A histidine sat in the strands of the binding site on a PaaI family thioesterase from a Betaproteobacteria bacterium, surrounded by both polar and hydrophobic side chains of a 90-residue minibinder. All structures and changes in binding described here came from computation, and none was measured.

Target sequence: MLVSDRPSGFDIAIPFVEHSGIRLLETHRDKVVTELSLAAHHMNSAGYAHGGAVMTLLDVTMAIAGRMVARDPGPEDTVMATIEMKTSFMQGARGRLLCTGACIHQTRALAFCEAEIRDESGALIARASGTFRFMSRRRSPSDG

Starting binder: GRKIMEYALEEVAIFRDYTGDIWVVINNEVLVRDYDEYGEYEEYYEDDTAVLQFSPDYSLEEAKEIAFEKAKENLPNISREEFEKLVIVK

Predicted structure:
């Protein structure tokens, strides 16, 4: 639904997300999957993913999960504003990360979402929960 | 200024997040009067959402009881039966 033919897979040009290298792989009403293949600029001084990169992947994934449950208007006309999130970091990460997110509950104004990140071995890297507010999407001619 | 004229309870969602914390989301529909500087007003409906969080040590029943007391702050005449019909445990 929200997956596009942009290199990132997102239907909207999001400069920070495009710079980060996060890719949107799948969107379903009950599940969103994103990916980040870690590069040198994501790393902390110890050679593992910086906590900020991990949090960005979680935040973006939960936001898309919130968009998937939007009603009146629906997902294509909605973006999400992050109100709050909490993150638990289980272990350091290298390589390719997959993040799975879902909306647990929604009101007319808010979506309550969760996400988790696993590496290629299936090891749990991090988990998050967050509260997001539905916002109207502003389209420009360049958004395609 | 804004004044809330009516409350109607729409839904009470109760769920645990991955840490075990309990979330209670009490969603009301409210009728608002929005006054201008001349004392004239417009009326419209909007959502009024209260969010409560409890540590994992709480039970869902304890959280539900606190949610009921919270709901009565705006709806003092709501019965337990009416309240319970609007509770969703996820």
């Amino acid at each position: 639904m929200l997956v596009s033919d942009r290199p990132s897979g997102f239907d909207i040009a999001i400069p920070f997300v495009e710079h980060s290298g996060i890719r949107l792989l799948e969107t379903h009403r009950d599940k969103v999957v994103t990916e980040l293949s870690l590069a040198a600029h994501h790393m902390n001084s110890a050679g593992y993913a910086h906590g900020g990169a991990v949090m960005t992947l979680l935040d973006v994934t939960m936001a898309i999960a919130g968009r998937m449950v939007a009603r009146d208007p629906g997902p294509e006309d909605t973006v999400m504003a992050t109100i709050e999130m909490k993150t638990s970091f289980m272990q350091g990460a290298r390589g390719r990360l997959l993040c799975t997110g879902a909306c647990i509950h929604q009101t007319r104004a808010l979506a309550f979402c969760e996400a988790e990140i696993r590496d290629e071995s299936g090891a749990l890297i991090a988990r998050a929960s967050g509260t997001f507010r539905f916002m109207s999407r502003r389209r420009s001619p360049s958004d395609g | 200024g804004r004044k809330i004229m009516e409350y109607a309870l729409e839904e009470v969602a109760i769920f645990r997040d991955y840490t075990g914390d309990i979330w209670v989301v009490i969603n009301n529909e409210v009728l608002v009067r929005d006054y201008d500087e001349y004392g004239e007003y417009e009326e419209y409906y909007e959502d009024d959402t209260a969010v409560l969080q409890f540590s994992p040590d709480y039970s869902l029943e304890e959280a539900k009881e606190i949610a009921f007391e919270k709901a009565k702050e705006n709806l003092p005449n709501i019965s337990r039966e009416e309240f319970e019909k609007l509770v969703i445990v996820k």

That histidine, target H105, formed a patch with target I104 and F112. Binder residues A13, F15, W23, V25 and V51 covered the patch, while binder E11 and K90 hydrogen-bonded to the histidine. Salt bridges joined binder D17 and D21 to target K86, and binder E10 and D47 to target R108. From a loop, binder Y18 reached target S88 and the strand running from R127 to S129. All swaps below were made in the binder.

## Design 1

The triple swap F15→L/Y18→K/N27→D underperformed the starting design in silico. Originally, F15 had rested on the patch around target H105, Y18 had hydrogen-bonded to target S88 and the backbone of R127, and N27 had leaned on target T107. The variant could not be placed reliably, so its contacts were unknown. Removing two aromatic rings may have cost packing, but no single swap could be blamed. The starting design was kept.

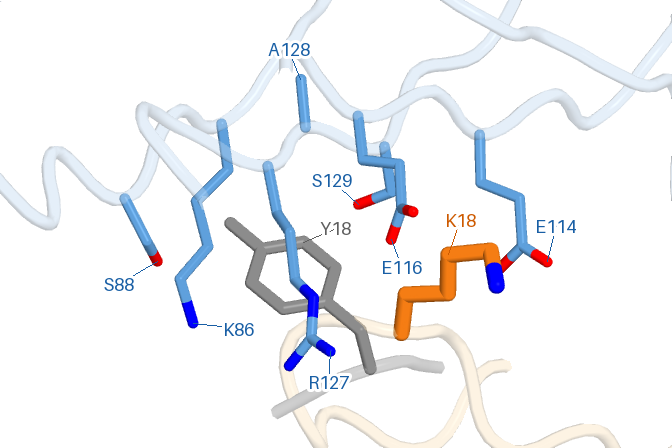
Y18→K is shown near target S88, R127 and S129, with the old side chain in gray, the new one in orange and target residues in blue. Only one of the repeated predictions is pictured each time, with dashes for its possible hydrogen bonds; some don't hold up in repeat predictions, and the text doesn't count them.

## Design 2

N27→S/E46→D was predicted to boost binding over the start. In the binder's second strand, the smaller serine only grazed target T107, where asparagine had packed. Position 46, in the third strand, made no lasting target contact with either side chain. These contacts did not explain the gain. Both swaps were carried forward in what became the best design so far.

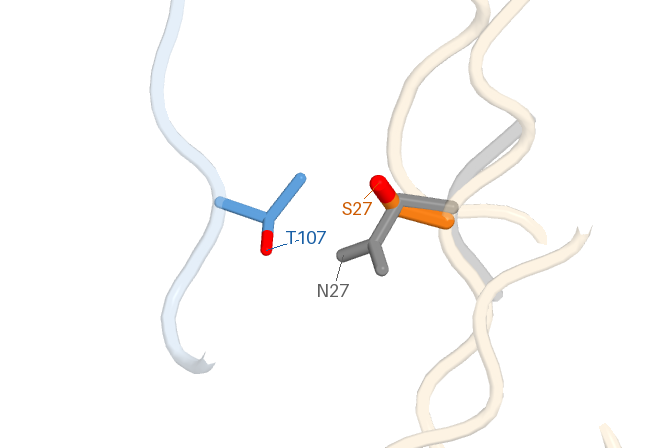
N27→S is shown beside target T107.

## Design 3

Adding E29→R/Y41→P/Q53→T was computed to be favorable. E29, in the second strand, had hardly reached target R108, whereas arginine packed against it. Arginines can stack their flat ends, although the like charges carry a cost. Positions 41 and 53, in the third strand, had no stable contact with the target before or after. The three swaps were kept together, with the credit unassigned.

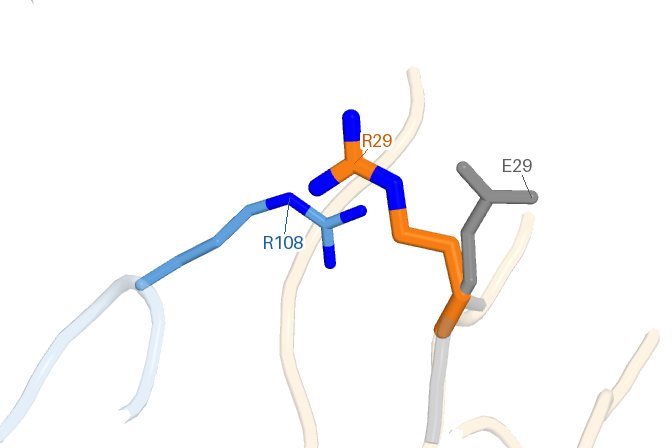
E29→R is shown next to target R108.

## Design 4

With Y18→F/D47→S, the binder greatly underperformed the best design so far in silico. Phenylalanine still lay against target S88, R127, A128 and S129, but without a hydroxyl it lost tyrosine's side-chain hydrogen bonds. In the third strand, serine gave up the salt bridge from D47 to target R108. Binder R29 also stopped packing on that arginine, while binder T19 gained packing on target K86. Either polar loss could have mattered, and both swaps were dropped.

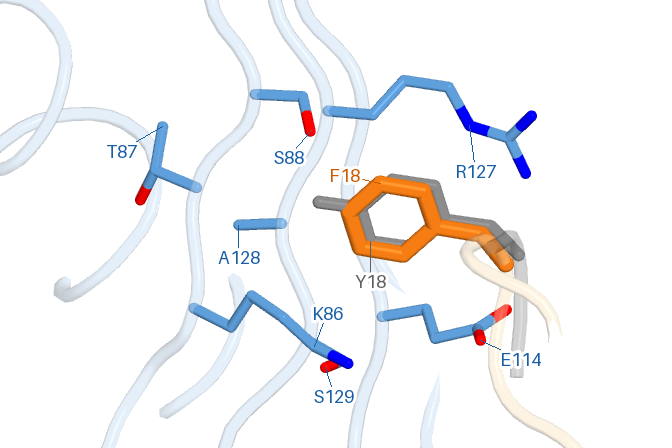
Y18→F is shown among target S88, E114, R127, A128 and S129.

## Design 5

The single swap F15→Q was predicted to diminish binding sharply. From the first strand, F15 had spanned target I104, H105 and F112, and with glutamine no dependable binding arrangement emerged. A flexible, polar amide was probably a poor substitute for a ring on this largely hydrophobic surface. F15 stayed.

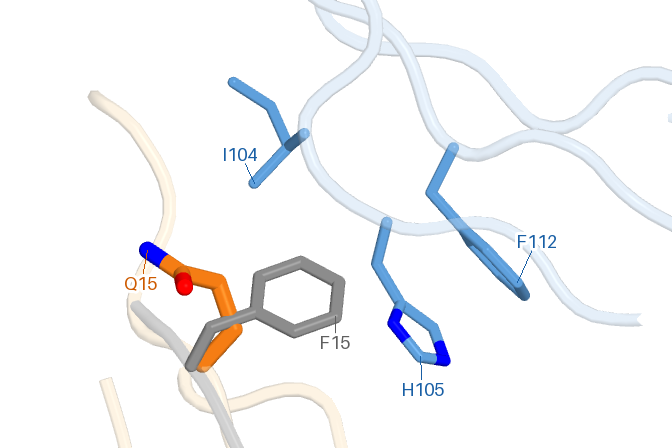
F15→Q is shown with target I104, H105 and F112, the variant laid onto the earlier design's pose.

## Design 6

E11→L/D47→G was computed to be strongly unfavorable. E11, in the first strand, had hydrogen-bonded to target H105, and D47 had paired with target R108. The variant's position on the target was uncertain, but neither new residue had a side chain able to make those bonds. Glycine may also have loosened the third strand. The pair was discarded without its effects being separated.

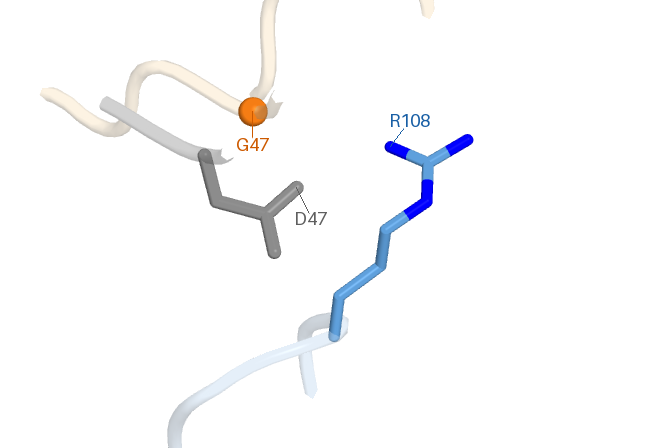
D47→G is shown beside target R108.

## Design 7

Y18→I/R29→D/T49→R underperformed in silico by a wide margin. Isoleucine removed the ring and hydroxyl that had engaged the region around target S88, and aspartate replaced the arginine lying against target R108. In the third strand, a long, charged side chain arrived where T49 had only brushed target T107 and L110. With no trustworthy model of the complex, the cause remained open. None of the swaps was kept.

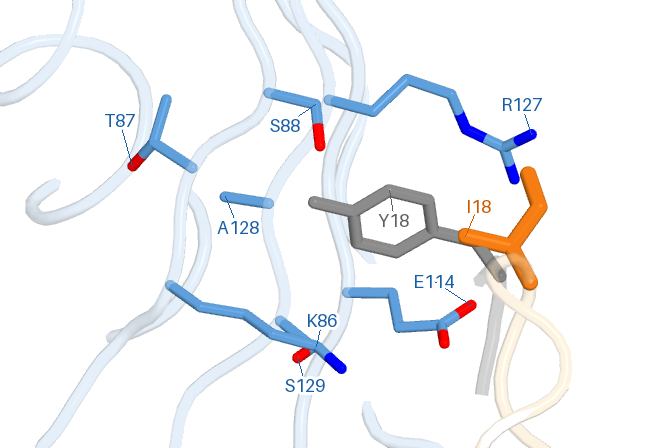
Y18→I is shown near target S88, R127 and S129, with the variant superimposed on the earlier design's pose.

## Design 8

On its own, Y18→H outperformed the best design so far in silico. Tyrosine had hydrogen-bonded to the side chain of target S88 and the backbones of target S88 and R127, while its own backbone bonded to target E114. Histidine kept the bond to the S88 side chain and traded the others for bonds to target S129, involving backbone atoms of both partners. H18 and binder T19 also packed against target K86, although binder V51 lost its contact with target F112.

The smaller ring, whose nitrogens can donate or accept hydrogen bonds, seemed to suit this pair of target serines. Because the swap came alone, the gain could be assigned to it, and H18 was carried forward.

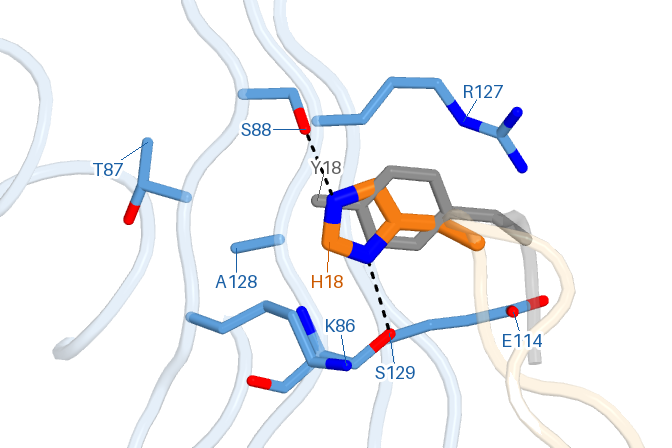
Y18→H is shown among target K86, S88, R127, A128 and S129.

## Design 9

A charge reversal at the binder's C-terminus, K90→E, was predicted to diminish binding greatly. Like lysine, glutamate hydrogen-bonded to and packed against target H105, and it also touched target T107 and F112. However, it did so with the binder in a different pose. Another negative charge on an already acidic binder may have disfavored the earlier arrangement, so extra contacts at one residue were a poor guide to the whole interface. K90 was retained.

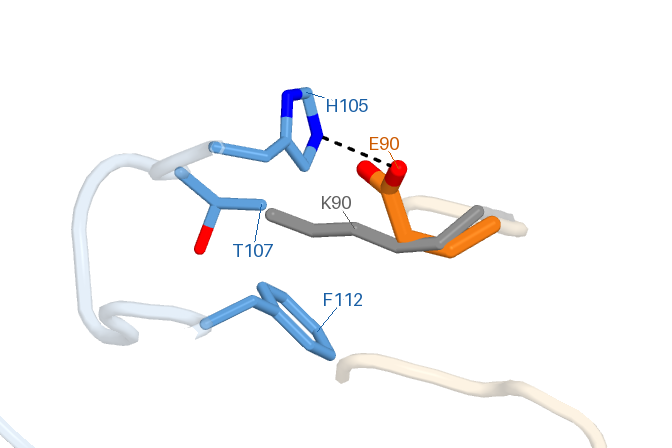
K90→E is shown with target H105, T107 and F112, the old binder laid onto the new pose.

## Design 10

E43→L was computed to be highly unfavorable. Neither side chain at this third-strand position made steady contact with the target, yet binder K90 lost its hydrogen bond to target H105. An indirect effect on the binder's shape was possible, but the contacts did not readily explain so large a change. E43 remained.

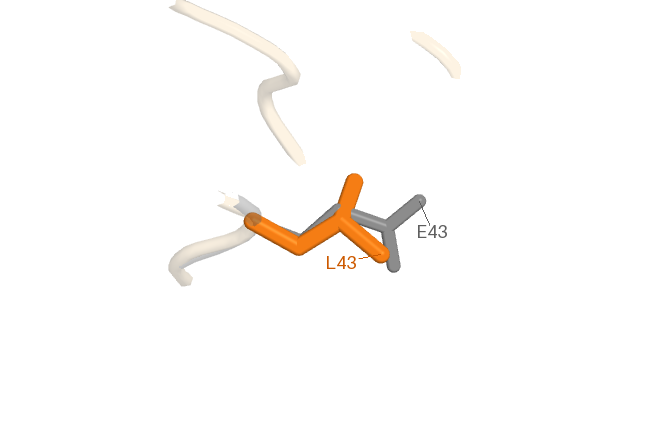
E43→L is shown with the old binder laid onto the new pose and no target residue near enough to draw.

## Design 11

The combination M5→K/R16→A/H18→Y underperformed the best design so far in silico. In the first strand, position 5 still had no stable target contact, and A16 only skimmed target E114. Tyrosine recovered its earlier bonds but lacked histidine's bonds to target S129, and positions 18 and 19 stopped packing on target K86. Binder T49 and V51 regained contact with target L110 and F112, respectively. The result agreed with the preference for histidine in design 8, though the other swaps may have contributed. All three were set aside.

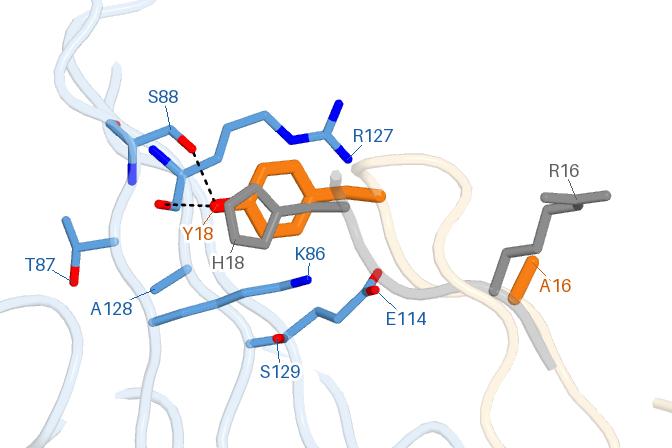
H18→Y and R16→A are shown with target K86, S88, E114 and S129.

## Design 12

H18→F was predicted to diminish binding. Phenylalanine packed along target S88, R127, A128 and S129, its backbone bonded to target E114, and binder V51 returned to target F112. The hydrogen bonds to both target serines were gone, however. This suggested that position 18 benefited from polar atoms as well as a ring, and histidine stayed.

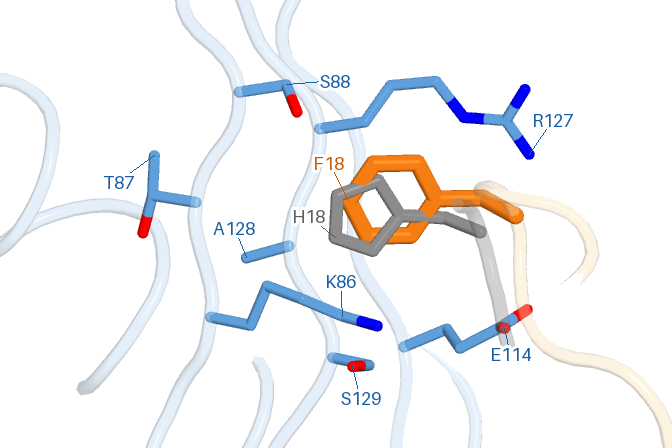
H18→F is shown among target K86, S88, R127, A128 and S129.

## Design 13

The reversion R29→E was computed to be roughly neutral. Glutamate gave up the packing against target R108 and scarcely touched it, but also removed the close pairing of positive charges. These effects may have cancelled, or both may have been small. The result hinted that the gain in design 3 owed more to P41 or T53, although position 18 had changed since then. The best design so far kept R29.

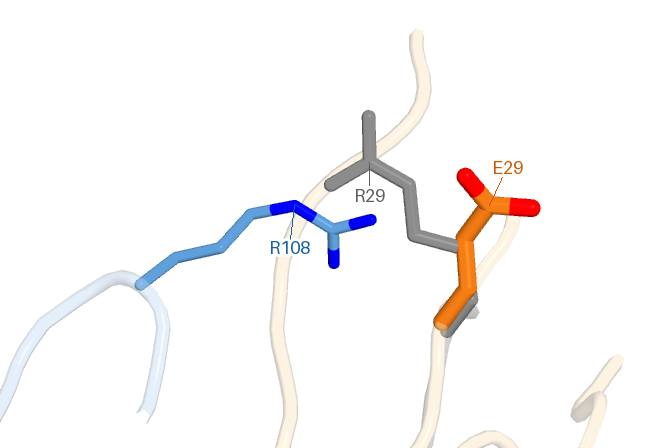
R29→E is shown next to target R108.

## Design 14

Tried alone, F15→L underperformed in silico. Leucine still touched target H105 and F112 but no longer reached target I104. Binder V25 also lost its packing on target H105, while binder T49 gained some on target L110. The penalty was milder than with glutamine, suggesting that hydrophobicity did part of the work here and the broad ring did the rest. F15 was kept.

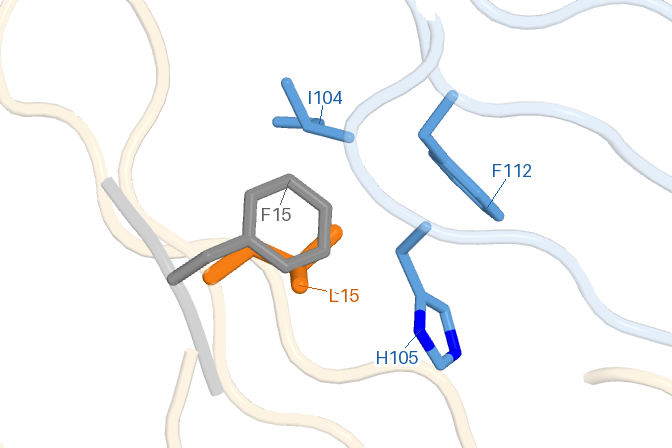
F15→L is shown against target I104, H105 and F112.

## Design 15

Together, H18→Y/E43→L were predicted to diminish binding severely. The binder adopted another pose, in which tyrosine touched only target K86 and the bonds to target S88 and S129 were absent. Position 43 again made no lasting contact. E43→L had been very costly alone and may have accounted for much of this loss. Neither swap was adopted.

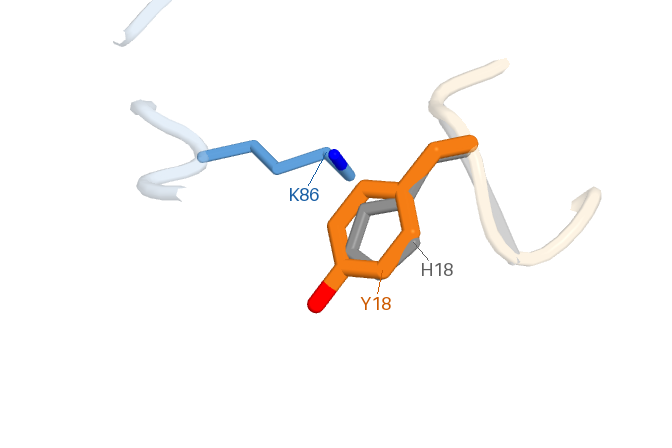
H18→Y is shown beside target K86, with the old binder superimposed on the new pose.

## Design 16

H18→Y/W23→K/P41→Y was computed to be very unfavorable. The pose changed, leaving tyrosine in contact with target K86 alone. In the second strand, W23 had lain against target F112, whereas lysine merely grazed target E84. Position 41 still had no steady partner on the target. Replacing a large aromatic group with a charge plausibly weakened the hydrophobic patch, but that swap was never isolated. The variant was discarded.

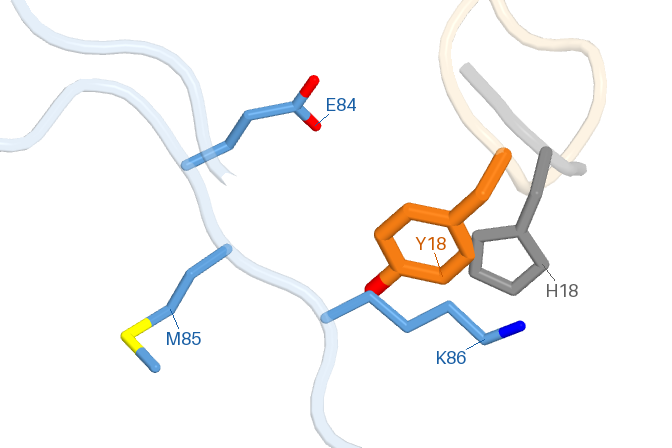
H18→Y is shown with target E84, M85 and K86, the old binder laid onto the new pose.

## What the predictions favored

Design 8 was the best overall, carrying Y18→H/N27→S/E29→R/Y41→P/E46→D/Q53→T. It far outperformed the start in silico, and its interface was modelled with confidence.

Final binder: GRKIMEYALEEVAIFRDHTGDIWVVISNRVLVRDYDEYGEPEEYYDDDTAVLTFSPDYSLEEAKEIAFEKAKENLPNISREEFEKLVIVK

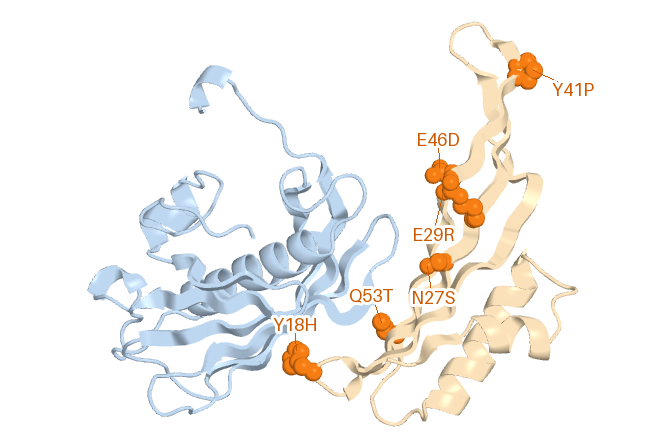
The whole final complex is shown with the target in pale blue, the binder in pale orange and the side chains that differ from the start as orange spheres.

The predictions favored hydrophobic cover over target I104, H105 and F112, supplied by binder A13, F15, W23 and V25. The evidence was clearest at position 15, where phenylalanine was preferred to leucine and strongly preferred to glutamine. At binder position 18, they favored a compact ring able to hydrogen-bond with target S88 and S129, with histidine ahead of both tyrosine and phenylalanine.

Around these positions, the favored design set acidic side chains against the target's basic ones: binder D17 and D21 at target K86, and binder E10 and D47 at target R108. Binder E11 and K90 hydrogen-bonded to target H105. Of these residues, only K90 was tested alone, so the case for the others rested on modelled contacts or combined swaps. Binder position 29 tolerated either charge.

The predictions argued against shrinking F15 or making it polar, removing the hydrogen-bonding atoms at position 18, and making K90 acidic. Less directly, they argued against giving up E11, W23 or D47. They also disfavored leucine at binder position 43, which showed that a residue without steady target contact was not necessarily free to change.